Designing a nanobody against a DUF1659 domain-containing protein

The target is a DUF1659 domain-containing protein from Peptostreptococcaceae.

Target sequence: MAILSVKNLSSIKLKLNYGVDLNGKAVVKSKTFPNVKADATDDSIFEVANALVKLQEHSLVDVIRVDNTSLSA

Starting nanobody, numbered sequentially rather than by an antibody scheme: QVQLVESGGGLVQAGGSLRLSCAASGRGFTLKAMGWFRQAPGKEREFVAVVVVSVGITDYAHSVKGRFTISRDNAKNTVYLQMNSLKPEDTAVYYCAVNVYSRYRGETNYWGQGTQVTVSS

In silico complex, binder last:
Amino acid sequence: MAILSVKNLSSIKLKLNYGVDLNGKAVVKSKTFPNVKADATDDSIFEVANALVKLQEHSLVDVIRVDNTSLSA
Amino acid sequence: QVQLVESGGGLVQAGGSLRLSCAASGRGFTLKAMGWFRQAPGKEREFVAVVVVSVGITDYAHSVKGRFTISRDNAKNTVYLQMNSLKPEDTAVYYCAVNVYSRYRGETNYWGQGTQVTVSS
């Protein structure tokens, strides 16, 4: 019996540099943006991540694509 | 060249609502993101909201999340900020901003002139 695979919506997780705290340690915060089409390319996801941060004053540390696939019998 | 025309500011009582709009015009550019910033007297300008043009993904400053909604009209290159449950601390000049790409200038930010929002108690 073949396993049914259904690709659900993906999300983008960004890690952003918020500067330094009072002790001089880097402050990195994560934001997650849901409802990304499962067939979106990595190039397009990276462009979206950059567009999100270009009007914000926090630099982009990391872009993580999170895919979601449901499996059933 | 990108020209930004803001409207919708004004005086409103606390608990009230306002809707700001900003139309981007010009030729030879691709809008990448549109957003809103604000600056209260004696304070630094702060991020309020942004929308990514290609996919409609949005982000908000924590202080306005749940009360403000950014949206856009793709056909008009127009961004809106629906501001609900306004508080006196929302009083500021609100600036429209866009991130664009053009062949000759590359990636560039443009800023509007600002529109005053005053929330009375």

All structures and binding outcomes here are computed predictions, with no affinity measurements behind them.

1. The first mutant is I57M, in the binder's CDR2, where isoleucine rests against target F33 and L52. Predicted affinity is essentially unchanged, so the starting design remains the incumbent, the best design so far. Methionine keeps those partners and adds target I12 and V48, while binder A97 meets target L55. The site seems to tolerate a flexible aliphatic chain, but extra contacts need not bring a gain.

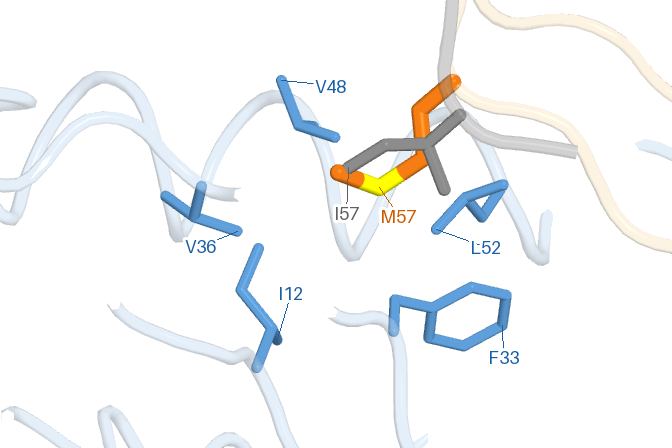
I57M beside target I12, F33, V36, V48 and L52, with the old side chain gray, the new one orange and target residues blue. These views use one predicted model apiece and draw its polar contacts as dashes; only those that persist from model to model count as bonds in the text.

2. G35L gives a side chain to a CDR1 glycine that only grazes target L55. Predicted affinity is far lower, and the incumbent stays. The mutant cannot be placed reliably on the target. Glycine may leave room for L55 that leucine would occupy.

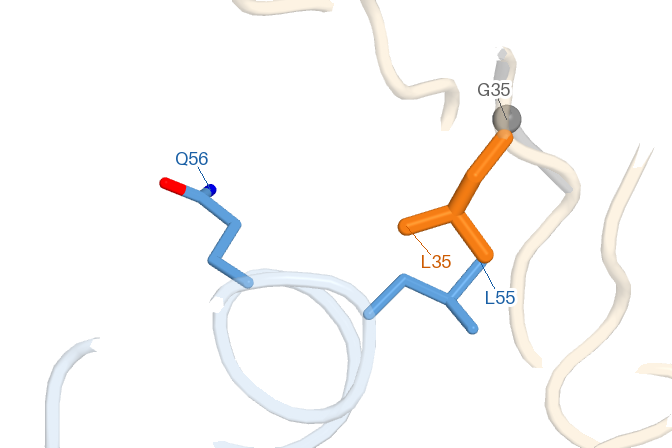
G35L laid onto the earlier design's pose, near target L55 and Q56.

3. I57Y puts an aromatic ring where the binder's isoleucine meets target F33 and L52. This is expected to hurt greatly and is dropped. No dependable complex emerges. Since methionine is tolerated, the rigid, broad ring or its polar hydroxyl may be the difficulty.

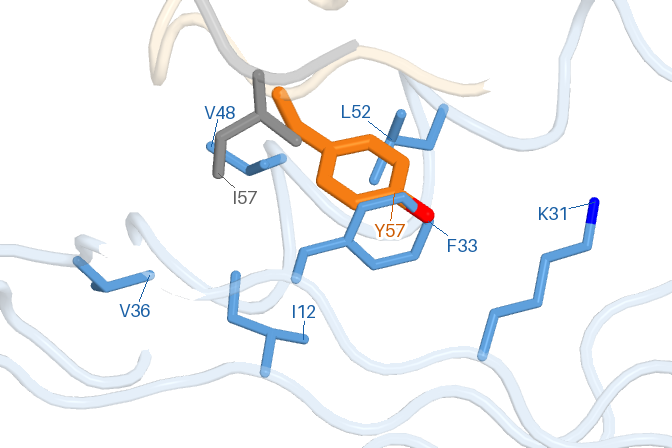
I57Y overlaid on the earlier pose, with target I12, K31, F33, V36, V48 and L52.

4. This mutant combines K32I in CDR1 with N99T in CDR3. The lysine brushes target A51, and the asparagine lies against target K54 and L55. Predicted affinity is lower, and neither mutation is kept. The binding geometry is uncertain, so contacts cannot explain the loss or divide it between the two.

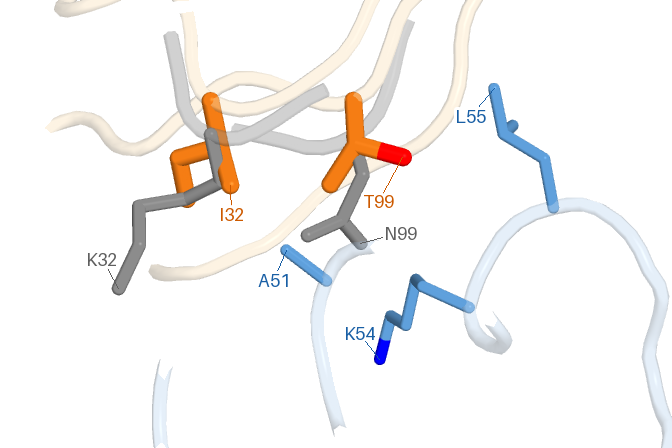
N99T and K32I, shown with target A51, K54 and L55.

5. M34V shortens a CDR1 residue that scarcely reaches target L55, while I57F replaces the isoleucine against target F33 and L52. Together they are expected to hurt badly, leaving the incumbent in place. The model finds no convincing arrangement. The resemblance to I57Y suggests that a ring fits poorly even without a hydroxyl, although M34V may contribute.

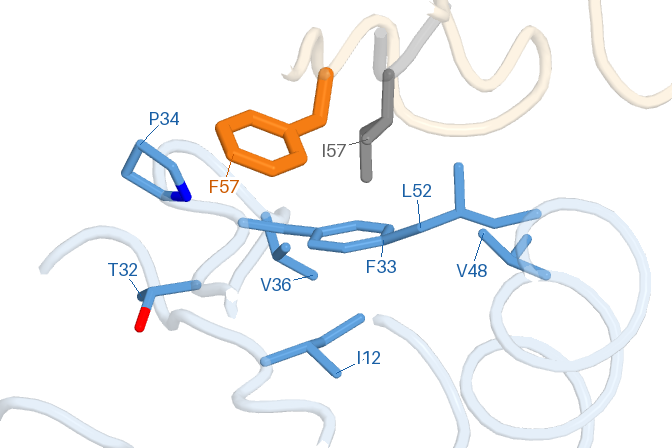
I57F among target I12, T32, F33, P34, V36, V48 and L52.

6. A33M lengthens the CDR1 alanine that sits against A51 on the target's helix. Predicted affinity is much lower, and alanine stays. No trustworthy pose is found. An alanine facing an alanine implies a close approach, probably too close for methionine.

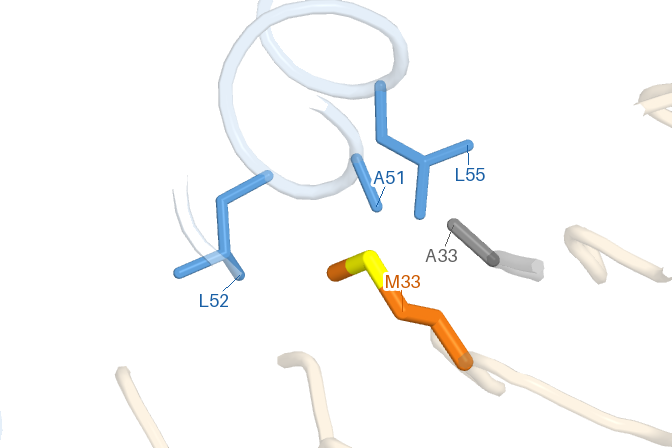
A33M next to target A51, L52 and L55.

7. V55M alters a CDR2 valine whose contact is with target V48. Predicted affinity is higher, and this mutant becomes the incumbent. Methionine touches S44, I45 and V48 on the target's helix and reaches V36 in a loop. Its long, flexible chain probably buries hydrophobic surface beyond valine's reach, outweighing the contacts that binder V52, I57 and N109 lose with target A51, L52 and L55, respectively.

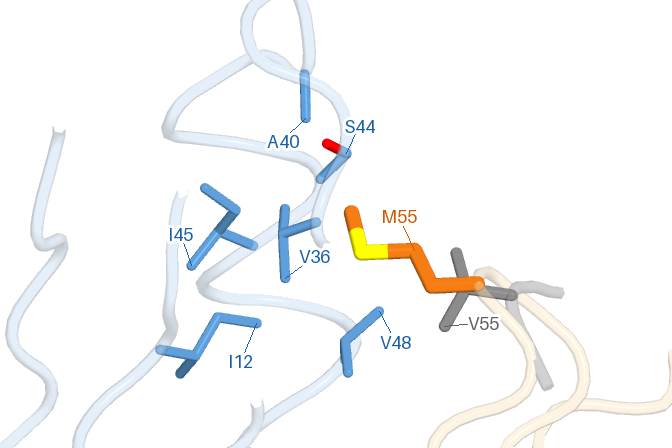
V55M with target I12, V36, A40, S44, I45 and V48.

8. K32I is now made alone, on an incumbent in which this CDR1 lysine forms a salt bridge with target E47. The mutation is expected to hurt severely and is discarded. Isoleucine touches target A51 instead, and binder A33 loses its contact with that residue, among other shifts. A hydrocarbon cannot pair with glutamate, so the missing charge is a likely cause, though the earlier double mutant suggests that isoleucine may also simply fit poorly.

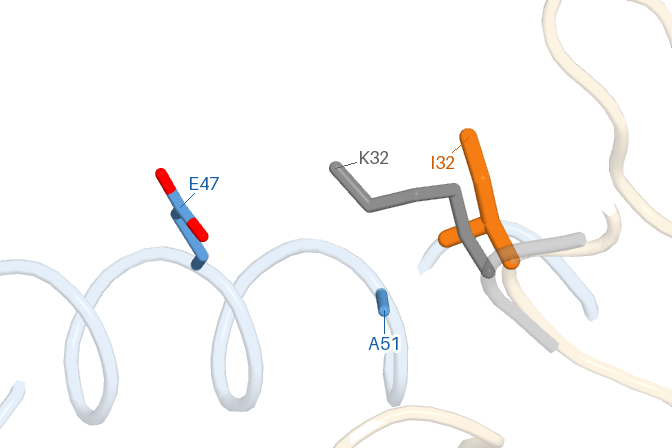
K32I alongside target E47 and A51.

9. G35V and M55I introduce two beta-branched residues. The binder's glycine lightly touches target L55, and its methionine spans target V36, S44, I45 and V48. Predicted affinity is far lower, so the incumbent holds. The complex is not modelled with confidence. Crowding at position 35 and shorter reach at position 55 are both plausible, but cannot be separated.

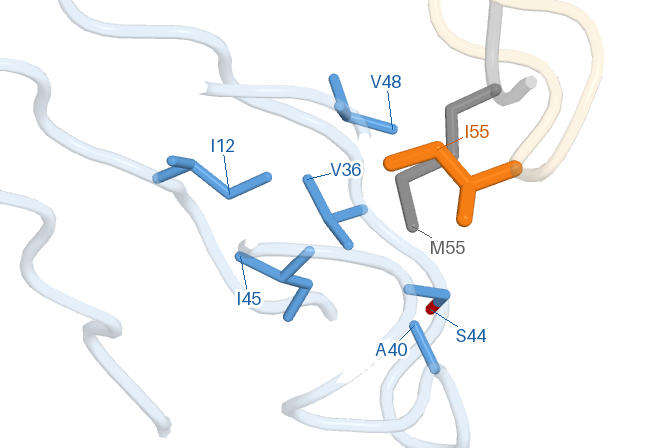
M55I facing target I12, V36, A40, S44, I45 and V48.

10. D59V replaces a CDR2 aspartate that lies against the target strand residues K31 and F33 and forms a salt bridge with K31. Predicted affinity is much lower, and aspartate is retained. No reliable pose results. Valine is similar in size but uncharged, which suggests that the charge pair matters.

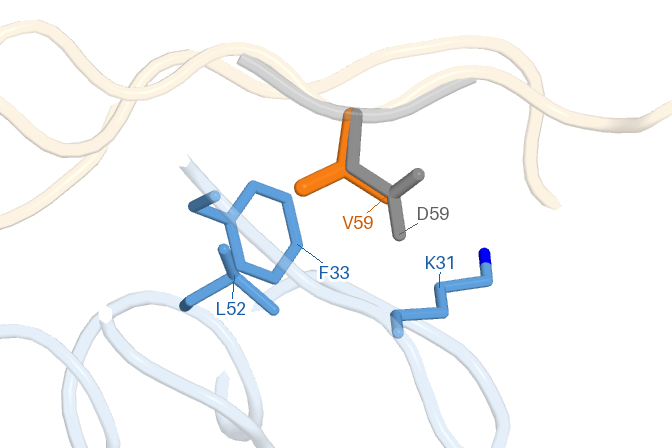
D59V laid onto the earlier pose, by target K31, F33 and L52.

11. S54F and D59W add two aromatic residues to CDR2. The serine hardly touches target V48, while the aspartate pairs with target K31 and adjoins F33. The combination is expected to hurt greatly and is set aside. F54 meets target S44 and V48, and W59 spreads over target L16, K31, F33, L52 and Q56. This wider coverage may fail to repay the lost salt bridge, although the phenylalanine's own effect is unknown.

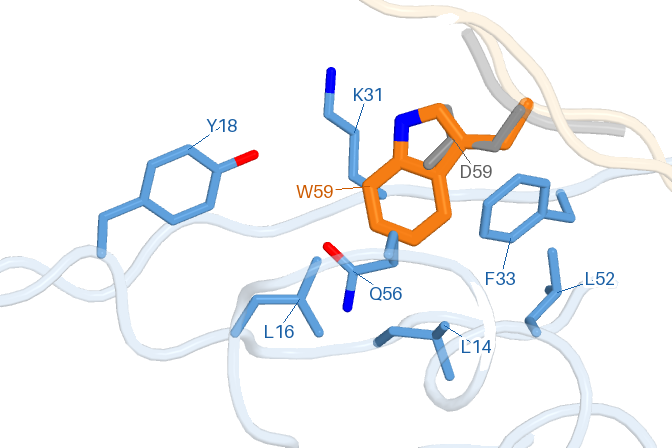
D59W amid target L14, L16, Y18, K31, F33, L52 and Q56.

12. T58I and D59E change neighboring CDR2 residues, a threonine that skims target F33 and the aspartate paired with target K31. Predicted affinity is far lower, and the incumbent stands. The binder's placement is uncertain. Glutamate preserves the charge, so either its extra length is unsuitable or T58I does the damage, or both.

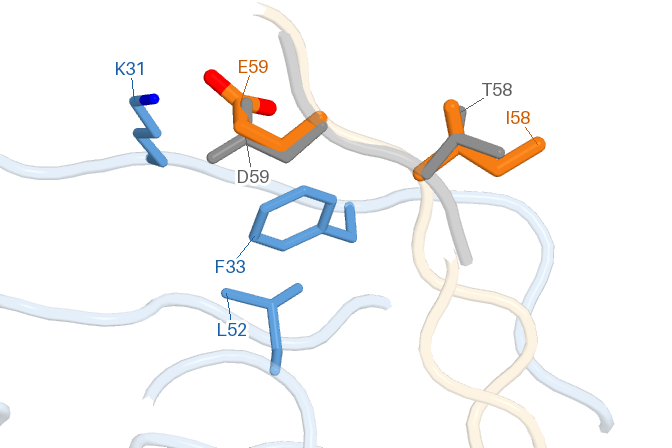
D59E and T58I superimposed on the earlier pose, with target K31, F33 and L52.

13. A33P in CDR1 accompanies E107Q in CDR3. The alanine touches target A51 and L55, and the glutamate forms a salt bridge with target K54. These mutations are expected to hurt, and neither is carried forward. P33 keeps only A51, while Q107 touches target N50 and K54 and hydrogen-bonds to the backbone of E47. Binder R45 gains a salt bridge with target E57, but binder K32 loses its contact with E47. Losing the K54 charge pair may be costly, as may proline's constraint on the backbone.

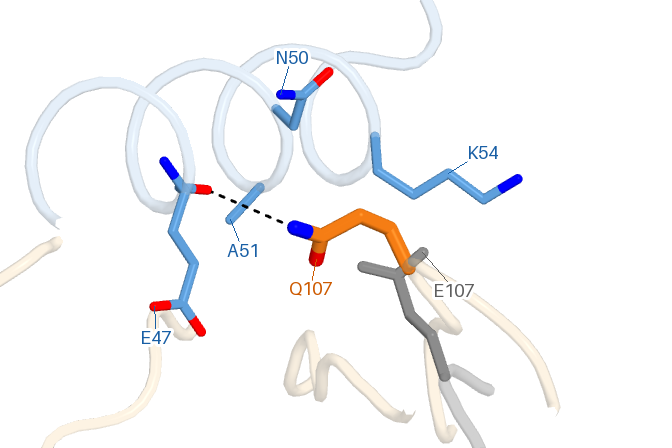
E107Q near target E47, N50, A51 and K54.

14. M55T puts a short, polar residue in place of the CDR2 methionine that contacts target V36, S44, I45 and V48. Predicted affinity is much lower, so methionine stays. Threonine makes only glancing contact with V48, and gains elsewhere, including a backbone hydrogen bond between binder F47 and target E57, do not compensate. As the comparison with valine suggests, this position appears to need hydrophobic reach.

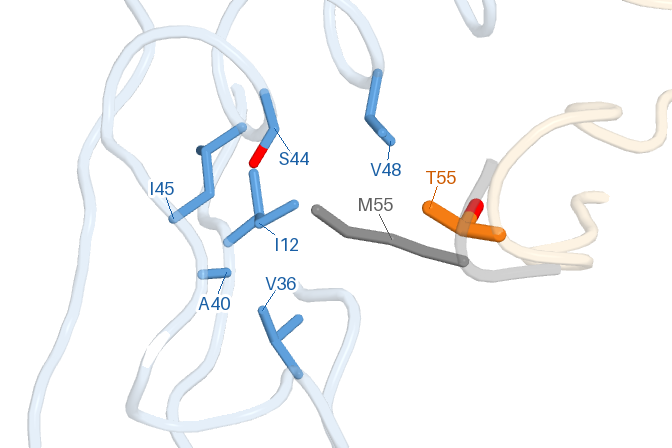
M55T opposite target I12, V36, A40, S44, I45 and V48.

15. G35N and D59S place neutral polar residues at the binder glycine bordering target L55 and the aspartate bridged to target K31. The pair is expected to hurt badly, and the incumbent is unchanged. No credible complex is obtained. Either mutation could be responsible, since one adds bulk where leucine was unfavorable and the other removes the charge.

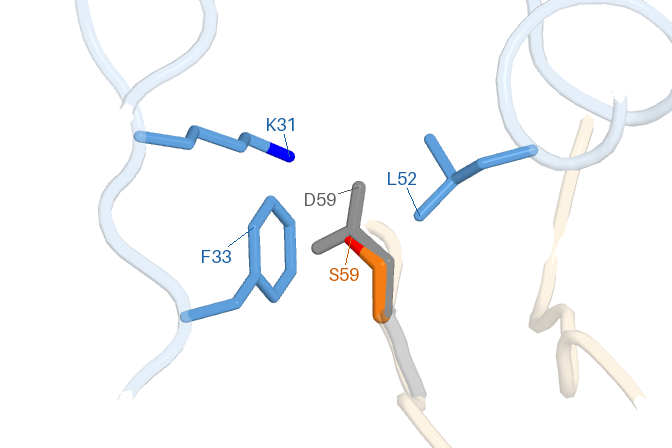
D59S placed on the earlier pose, beside target K31, F33 and L52.

16. S54L enlarges the CDR2 serine that just reaches target V48. It is expected to help, and the mutant takes over as the incumbent. Leucine lies along target S44, E47 and V48, while binder V52 regains target A51 and binder I57 picks up V48. The nonpolar chain probably covers a face of the helix that serine leaves exposed. Phenylalanine also reached this face, but its pairing with D59W prevents a fair comparison.

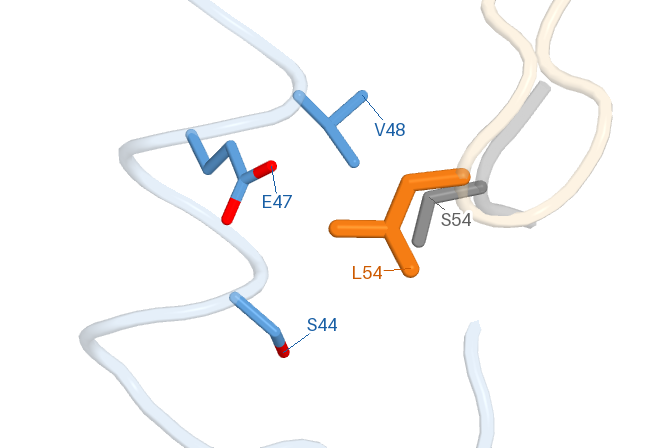
S54L with target S44, E47 and V48.

17. G35P is combined with N109D. The CDR1 glycine sits at the edge of target L55, and the CDR3 asparagine hydrogen-bonds to the backbone of target K54. Predicted affinity is far lower, and both mutations are dropped. The pose is again unreliable. Proline restricts the backbone and adds bulk, while aspartate lacks asparagine's hydrogen-bond donor, so either could account for the loss.

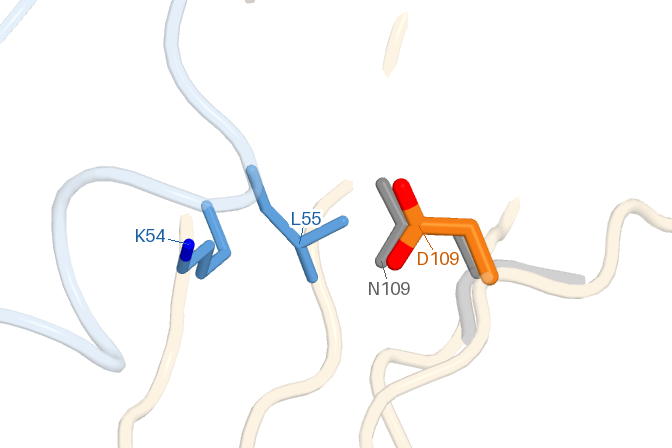
N109D overlaid on the earlier pose, next to target K54 and L55.

18. V52L adds one carbon to the CDR2 valine nestled against target V48, A51 and L52. Predicted affinity is much lower, and valine remains. Leucine keeps the same partners, but binder F47, V50 and I57 lose contact with target E57, L55 and V48, respectively. The larger side chain may wedge the two surfaces apart.

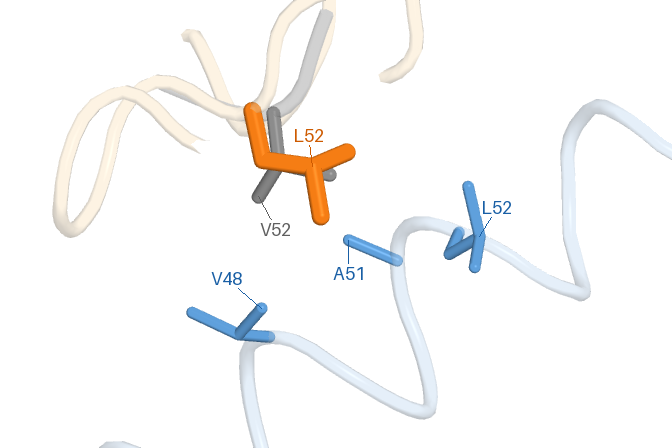
V52L against target V48, A51 and L52.

19. A33S in CDR1 is paired with N99F in CDR3. The alanine contacts target A51, and the asparagine contacts target K54 and L55. Predicted affinity is higher, making this mutant the incumbent. S33 stays against A51 and hydrogen-bonds to its backbone, while F99 covers A51, K54 and L55. Binder K32 recovers its salt bridge with target E47, and binder E107 gains a hydrogen bond to target N50. Serine is probably small enough to fit where methionine could not, and the ring may bury more nonpolar surface, but neither mutation can be credited alone.

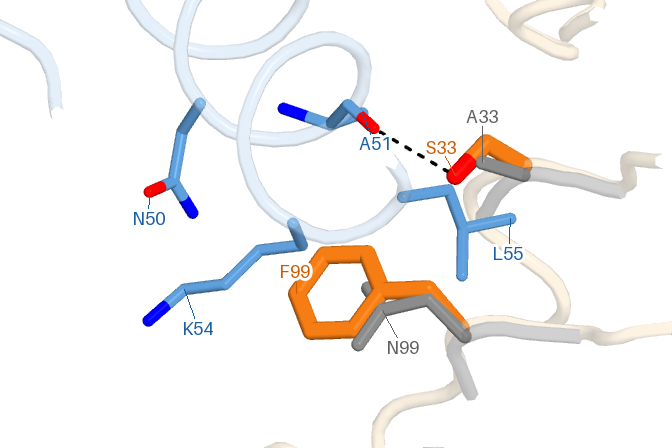
N99F and A33S with target N50, A51, K54 and L55.

The best design overall is mutant 19, which carries A33S, S54L, V55M and N99F. Its predicted affinity is far higher than that of the starting nanobody, and its interface is modelled with moderate confidence.

Final sequence: QVQLVESGGGLVQAGGSLRLSCAASGRGFTLKSMGWFRQAPGKEREFVAVVVVLMGITDYAHSVKGRFTISRDNAKNTVYLQMNSLKPEDTAVYYCAVFVYSRYRGETNYWGQGTQVTVSS

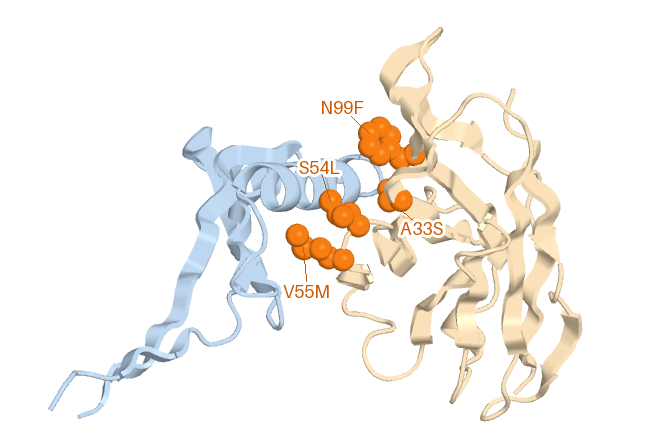
The whole final complex, with the target pale blue, the binder pale orange and the side chains that differ from the start as orange spheres.

The predictions favor a binder that covers the target's helix from S44 to K54, and the adjoining L55, with hydrophobic side chains of well-matched size. In CDR2, that means leucine at position 54 along the helix, a long methionine at 55 reaching toward target V36 and I45, a compact valine at 52, and isoleucine or methionine at 57 against target F33. Target L55 is met by binder F37, F47, V50 and F99, with glycine at 35 apparently leaving it room. Position 33 should stay small, and serine there is favored together with phenylalanine at 99.

Around this core, the predictions favor keeping the salt bridges from binder K32 to target E47 and from binder D59 to target K31. The links from binder E107 and N109 to target K54 also look worth preserving, although each was changed only alongside another mutation. The changes to avoid are a side chain at 35, added bulk at 33 or 52, an aromatic ring at 57, a short residue at 55, and the exchange of a charged partner for hydrophobic contact.